Tuning an antibody Fv against a bacterial toxin 34 domain

The binder covers a short loop and neighbouring helices, rich in lysine and arginine, on a Bacterial toxin 34 domain-containing protein from Oscillatoriales. Every structure and outcome here is computed rather than measured.

Target sequence: MPSPGNQADTEIVAQAHALIQAGQAPTMRDALKILMQEAKRNRDMERQQRIKATQKAKDCRRSRQSHDKK

Starting Fv: VH: EVQLVESGPALVKPTQTLTLTCSFSGFSVSDPRVRLSWIRQPPGKALEWLALISLGTSTNYITYSSSLKTRLTISKDTSKSQVVLTMTNMDPVDTATYYCARELDIEDLDVLIVDLWGRGTLVTVSS VL: QPVLTQPPSASGTPGQRVTISCSGSSSNIGDDGVSWYQQVPGTAPKLLIYGNSNRPSGVPDRFSGSKSATSASLAISGLQSEDEADYYCAAEDEDTPLYQVFGGGTKLTVL

Co-folded model of the target and the binder:
């Protein structure tokens, strides 16, 4: 069984992109935070974990890159 | 050179509407990670974030302080390189220095920062 | 009360190391990067530290930041008279993405 904890979830990423396309979030970072707020409101713990894992995949990329204006 | 310059009245009477303009230059507005915000500071007191508008698309992404949202309107005119804040029903407690600020979404660091501040404009609300 | 709590004042003498704390919760400091702003009296704030511990170009390396699950700390080593300023921590608000929350500020006096 695959472990989703270390990988961006493709369904979550697609849903976040849909928010951006709809003008409801300007970036992936904001879109993921909106999805997390919805998952918390719905008390959907599995979805919260999937969103957090997708956020942490971005955080891992953050640790390898320059810190300032790019 | 990147610049943010606030303009607006120095004196406003109670109940009047405040209009502040931020003129910006020296950076691209096509990037959805770039935003302009308004932050105020009453004399001798802490910073208070007011409102934010994204610059990078024709679609406006706007967020207001929850405590002030019924009094605030933010808009942009990218052809003039300006962002405008209006605040209705001014009161003496709204006396503050109002800053225009640039916020950057640093996605690879998962942080939103205020990387550039205007000099601020003092607005006094007094009868 | 601000969501992020800072001591209202701190002090030190030239050459000392001073720390300024910023207390929050797991849902703001724990989830998002912390930034620090320096405001010299009579001037606009400027970015000092971002992403918990990164320094923008032009900020001396005697300024450093760190974070734990519910708090953040700004450290100033080799304290100098020009470090006399107000210092603010900031983090994103959990309830409204894009909404910065500032701490109440710490007035640093250099004796």

Binder residues carry H: for the heavy chain or L: for the light, and target residues have no prefix. Numbering is sequential along each chain. The parent is the best design so far.

Trial 1 combines Y to D at position H:61, D to N at H:105 and L to A at H:112. H:Y61 rests on Q24, A25 and P26, H:D105 hydrogen-bonds to T27 near the like-charged D30, and H:L112 grazes R29. Is the variant tighter or looser than the parent?

Result: Looser, by prediction, and the parent stays. No reliable pose emerges. Losing the ring against the loop may hurt, but the mutations cannot be separated.

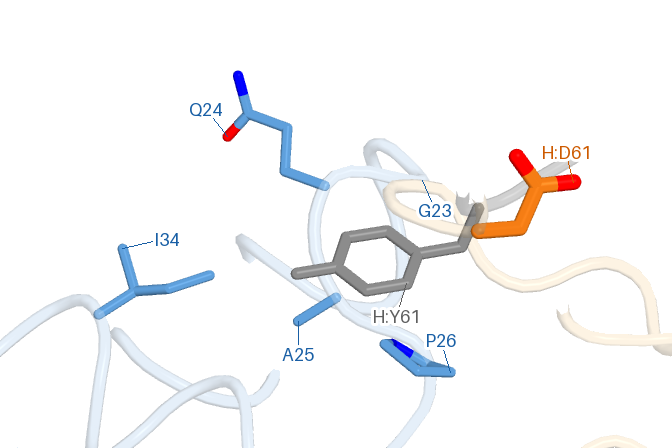
Y to D at H:61, overlaid on the parent's pose, with the old side chain gray, the new one orange and target residues G23 to P26 and I34 blue. The close-ups each come from a single predicted structure, whose polar contacts are dashed; some don't hold up in repeat predictions, and the text doesn't count them.

Trial 2 pairs D to Y at position H:108 with D to S at L:95. H:D108 lies against R62 and Q65, and L:D95 has a backbone hydrogen bond to Q37. Should the pair go into affinity maturation?

Result: Optional; predicted binding seems unaffected, and the pair is left out. Serine keeps the backbone bond, tyrosine finds no lasting contact, and L:E92 stops packing against K33. The lost contacts may contribute little.

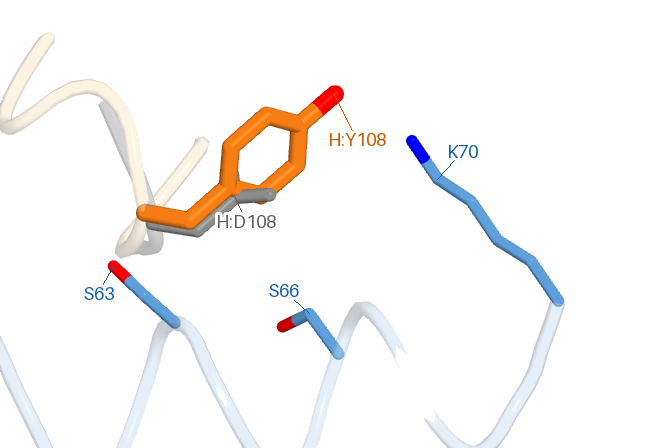
D to Y at H:108 in the variant's pose, with S63, S66 and K70.

Trial 3 makes D to K at position H:105 and N to L at L:54. The aspartate bonds to T27 near D30, and the asparagine touches target histidine H67. Does this enhance binding?

Result: No, predicted binding falls, and the pose is uncertain. Lysine might be repelled by nearby R29 and K33, though either mutation could be responsible.

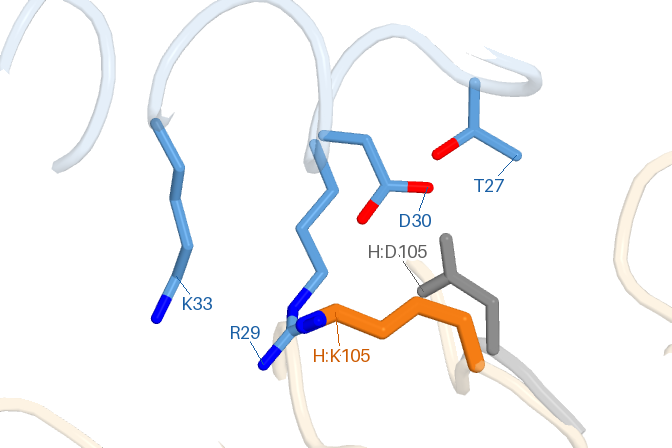
D to K at H:105, overlaid on the parent's pose, with T27, R29, D30 and K33.

Trial 4 changes R to L at position L:55, a CDR-L2 residue with no stable target contact. Is the variant tighter or looser?

Result: Neither; predicted affinity about matches the parent, which stays. That fits a position outside the interface, although the variant's pose is unresolved.

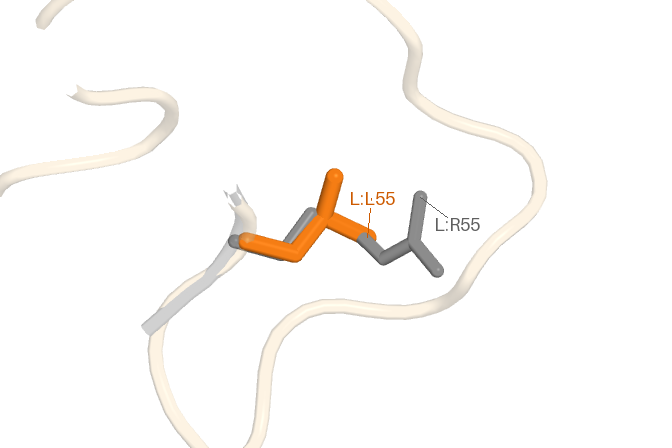
R to L at L:55, overlaid on the parent's pose, with no target residue close enough to draw.

Trial 5 combines D to L at position H:108 with V to Y at H:111. The aspartate meets R62 and Q65, while the valine brushes R29. Should these be carried forward?

Result: No; they seem to undermine modelled binding. A bulky tyrosine might crowd R29, but without a dependable pose or separate variants this is conjecture.

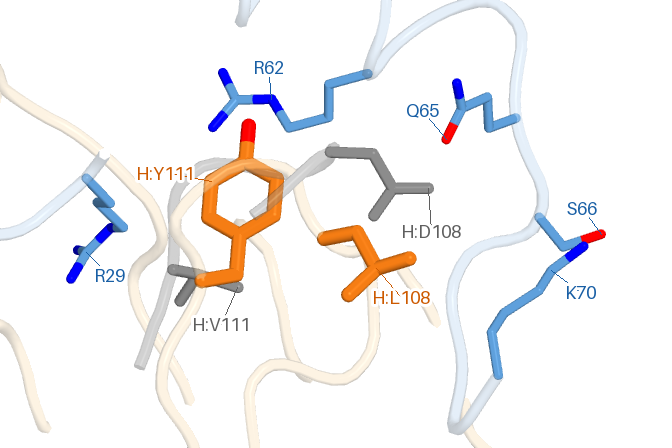
D to L at H:108 and V to Y at H:111, overlaid on the parent's pose, with R29, R62 and Q65.

Trial 6 changes E to S at position H:107, in CDR-H3, where glutamate only skims T27 and R29. Does it enhance binding?

Result: No, predicted binding is essentially unaltered, and the parent stays. The variant cannot be placed reliably, but the glutamate appears to add little in this parent.

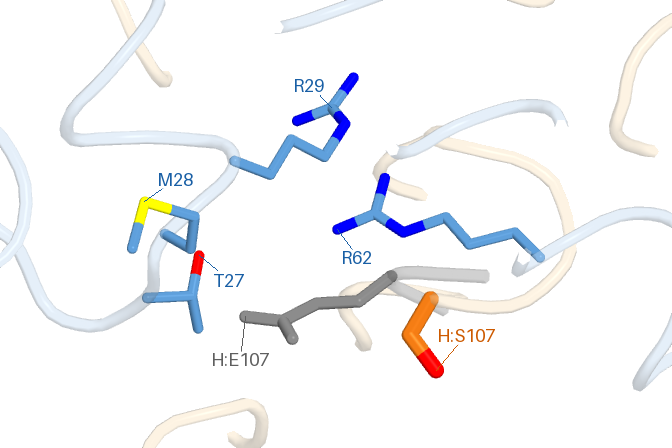
E to S at H:107, with T27, M28, R29 and R62.

Trial 7 makes R to S at position H:35 and E to Y at L:94. The old residues form salt bridges with D30 and K40, respectively. Is the variant tighter or looser?

Result: Looser, as computed, with no trustworthy pose. Removing complementary charges is the likely cause, though each mutation's share is unknown.

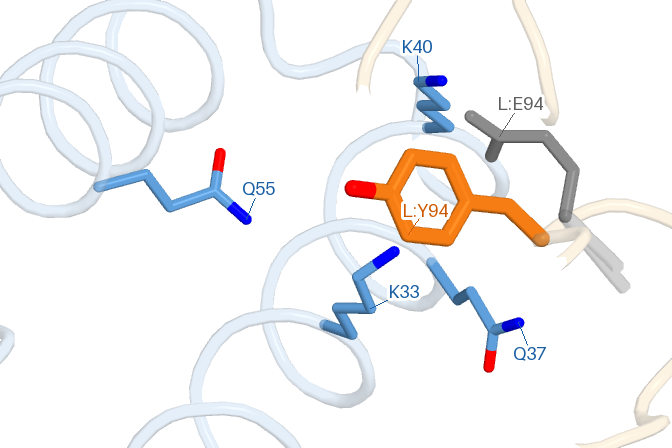
E to Y at L:94, overlaid on the parent's pose, with K33, Q37, K40 and Q55.

Trial 8 changes L to S at position L:98, where the CDR-L3 leucine sits against P26 and D30. Should it go into affinity maturation?

Result: Yes; it seems to boost predicted binding, and this becomes the parent. Serine makes a backbone hydrogen bond to K33, and the pose shifts. H:D110 gains a salt bridge with R61 and escapes the like-charged D59, L:D31 gains one with K56, and H:Y61 trades Q24 and A25 for D30. The smaller residue may let the Fv settle where charges match better.

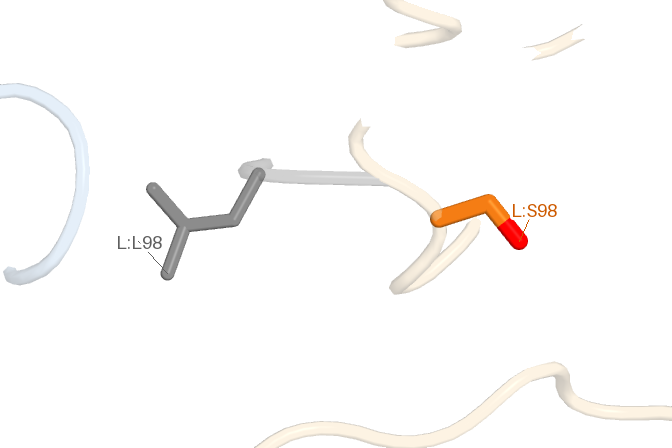
L to S at L:98 in the variant's pose, with no target residue close enough to draw.

Trial 9 changes D to Y at position L:95, which now lies against K40. Does it enhance binding?

Result: No, it reduces predicted binding. Tyrosine still touches K40, and L:D32 and L:E92 gain contacts with K33. However, L:E92 nears the like-charged D30, H:Y61 leaves I34, and L:Y99 loses its hydrogen bond to D30 and its packing against K33. Since serine seemed tolerated in the earlier pose, bulk may matter more than lost charge.

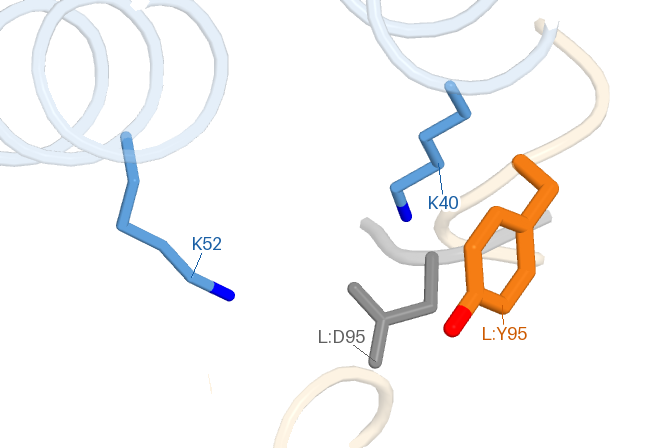
D to Y at L:95, with K40 and K52.

Trial 10 changes E to M at position H:107, now in faint contact with R61 and R62. Is the variant tighter or looser?

Result: Looser, by prediction. Methionine only grazes T27, M28 and D59. Serine was neutral before the pose shifted, so either the charge now matters or a hydrophobic side chain probably suits this polar spot poorly.

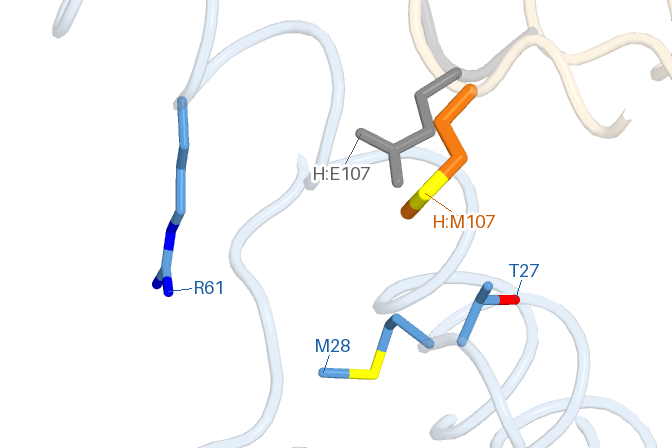
E to M at H:107, with T27, M28 and R61.

Trial 11 changes T to S at position H:59, where CDR-H2 meets G23. Should it be carried forward?

Result: Optional; computed binding seems unaffected, and threonine stays. Serine just reaches G23 and P26, suggesting that threonine's methyl group adds little.

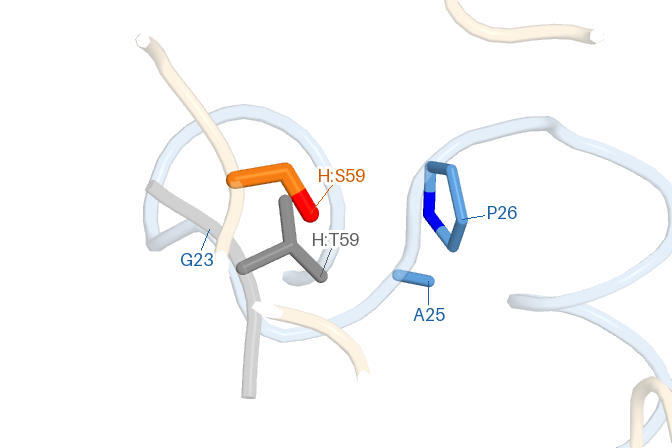
T to S at H:59, with G23, A25 and P26.

Trial 12 pairs Y to S at position H:61 with V to Q at H:111. The tyrosine covers P26, D30 and I34, and the valine brushes R29. Does the pair enhance binding?

Result: No, modelled binding drops. Serine retains only P26, while glutamine still brushes R29. Lost aromatic packing is the likelier cause, though it is not isolated.

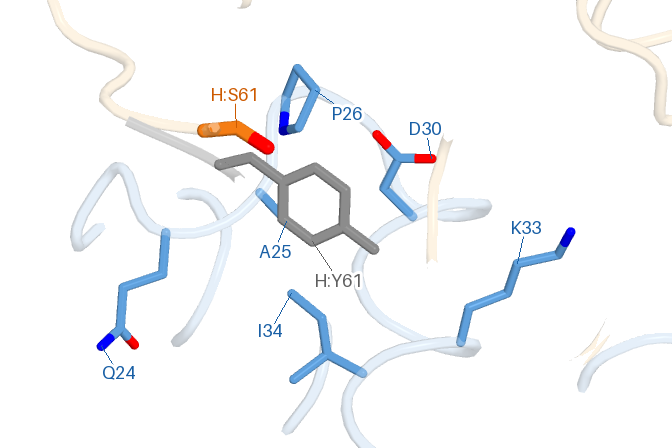
Y to S at H:61, with P26, D30 and I34.

Trial 13 makes P to R at position H:32 and L to P at H:112. H:P32 rests on P26, and H:L112 lightly touches R29. Is the variant tighter or looser?

Result: Far looser, by prediction, with no credible pose. Removing or adding proline could reshape either CDR, and arginine brings positive charge toward a basic target.

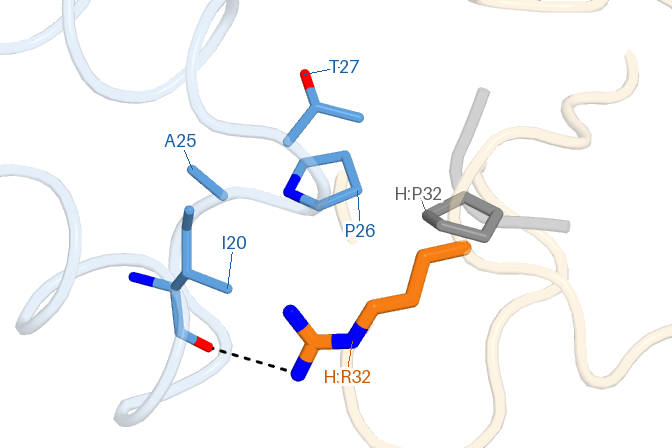
P to R at H:32, with I20, A25, P26 and T27.

Trial 14 combines D to E at position H:108 with D to Y at L:32. H:D108 forms a salt bridge with R62, and L:D32 now scarcely reaches R29. Should the pair go into affinity maturation?

Result: Yes; predicted binding improves, and both join the parent. H:E108 holds no lasting contact, L:Y32 skims R29 and K52, and H:E107 now packs against R29. These contacts do not clearly explain the gain.

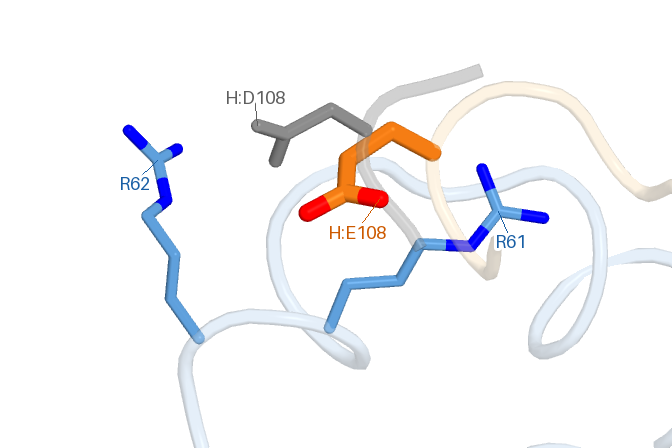
D to E at H:108, with R61 and R62.

Trial 15 changes D to Q at position L:31, whose aspartate forms salt bridges with K52 and K56. Does it enhance binding?

Result: No, predicted binding is about the same, and aspartate stays. Glutamine hydrogen-bonds to K52, which may offset the lost salt bridges.

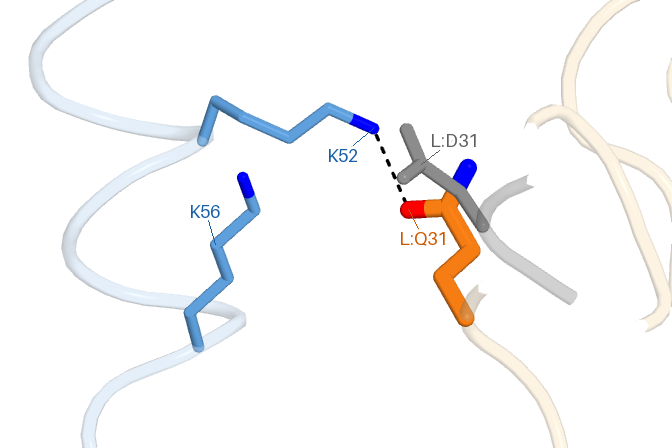
D to Q at L:31, with K52 and K56.

Trial 16 changes P to F at position L:97, where proline makes only glancing contact with Q37. Is the variant tighter or looser?

Result: Tighter, as modelled, and it becomes the parent. Phenylalanine lies against K33 and Q37, probably covering nonpolar stretches of these side chains that proline left exposed.

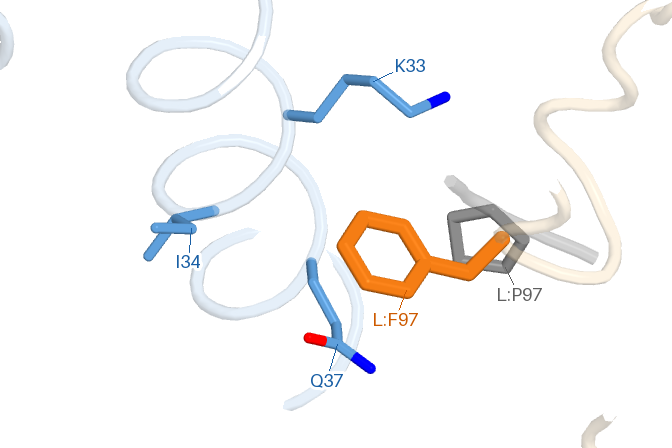
P to F at L:97, with K33, I34 and Q37.

Trial 17 makes D to S at position H:31, T to P at H:59 and L to E at H:112. H:D31 has no stable contact, H:T59 now rests on P26, and H:L112 grazes R29. Should these be carried forward?

Result: Yes; together they seem to boost predicted binding, and all are kept. H:S31 remains without a steady partner, H:P59 meets G23, and H:E112 grazes R29. H:P32 and H:R33 gain packing against T27, as does H:T57 against P26, while H:Y61 leaves I34 and H:D105 escapes D30. A closer fit around the target loop may explain the gain, but no single mutation can claim it.

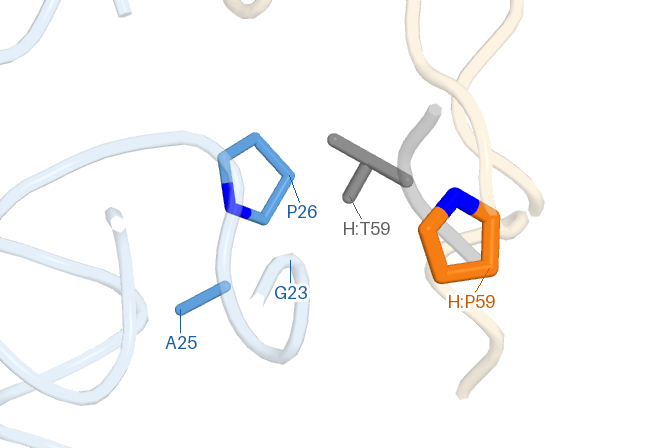
T to P at H:59, with G23, A25 and P26.

Trial 18 changes Y to W at position L:32, where tyrosine skims R29, K33, K52 and Q55. Does it enhance binding?

Result: No, computed binding is essentially unaltered, and tyrosine stays. Tryptophan packs against Q55, while L:E94 exchanges its K40 salt bridge for a hydrogen bond to Q55. Gain and loss may cancel.

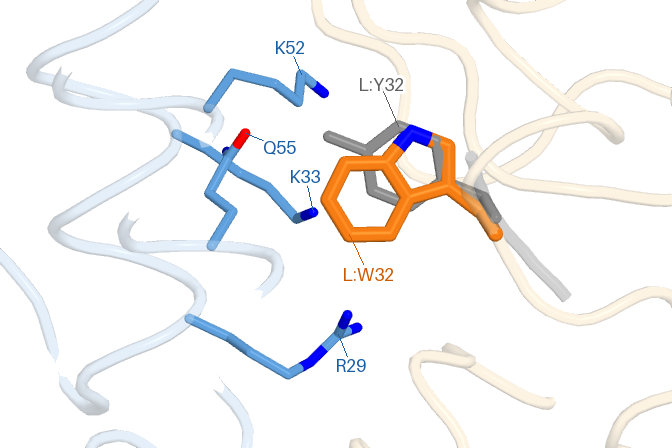
Y to W at L:32, with R29, K33, K52 and Q55.

The best design comes from trial 17 and is predicted to bind far better than the start, with a confidently modelled interface. It carries H:S31, H:P59, H:E108, H:E112, L:Y32, L:F97 and L:S98.

Final Fv: VH: EVQLVESGPALVKPTQTLTLTCSFSGFSVSSPRVRLSWIRQPPGKALEWLALISLGTSPNYITYSSSLKTRLTISKDTSKSQVVLTMTNMDPVDTATYYCARELDIEELDVEIVDLWGRGTLVTVSS VL: QPVLTQPPSASGTPGQRVTISCSGSSSNIGDYGVSWYQQVPGTAPKLLIYGNSNRPSGVPDRFSGSKSATSASLAISGLQSEDEADYYCAAEDEDTFSYQVFGGGTKLTVL

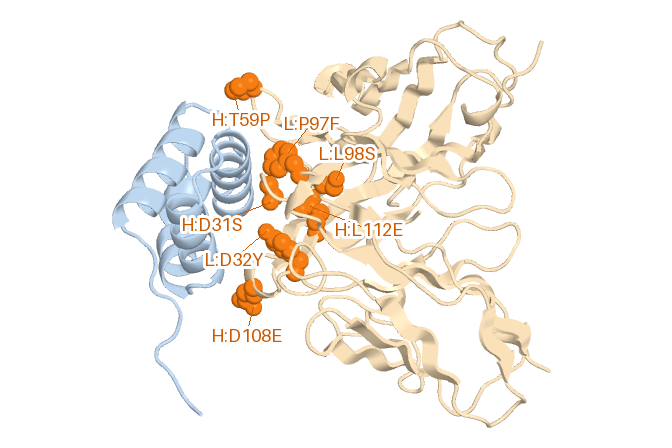
The final complex, with the target pale blue, the binder pale orange and the mutated side chains as orange spheres.

The predictions favor acidic side chains facing the basic helices. H:D105, H:E107 and H:D110 between them engage R29 and R61, L:E92 pairs with R29 and K33, and L:E94 and L:D95 meet K40. Beside K52, either aspartate or glutamine serves at L:31. The acidic D30 takes a salt bridge from H:R35 and a hydrogen bond from L:Y99.

They also favor close packing around the G23 to T27 loop by H:P32, H:R33, H:T57, H:P59 and the ring of H:Y61. The clearest single gains are in CDR-L3: a small polar residue at L:98, and an aromatic at L:97 against K33, I34 and Q37.

The predictions disfavor tyrosine at L:95 and methionine at H:107. With less certainty, because the mutations came in groups, they also argue against proline at H:112, larger residues at H:111, and giving up H:P32, H:Y61 or the charges at H:35, H:105 and L:94.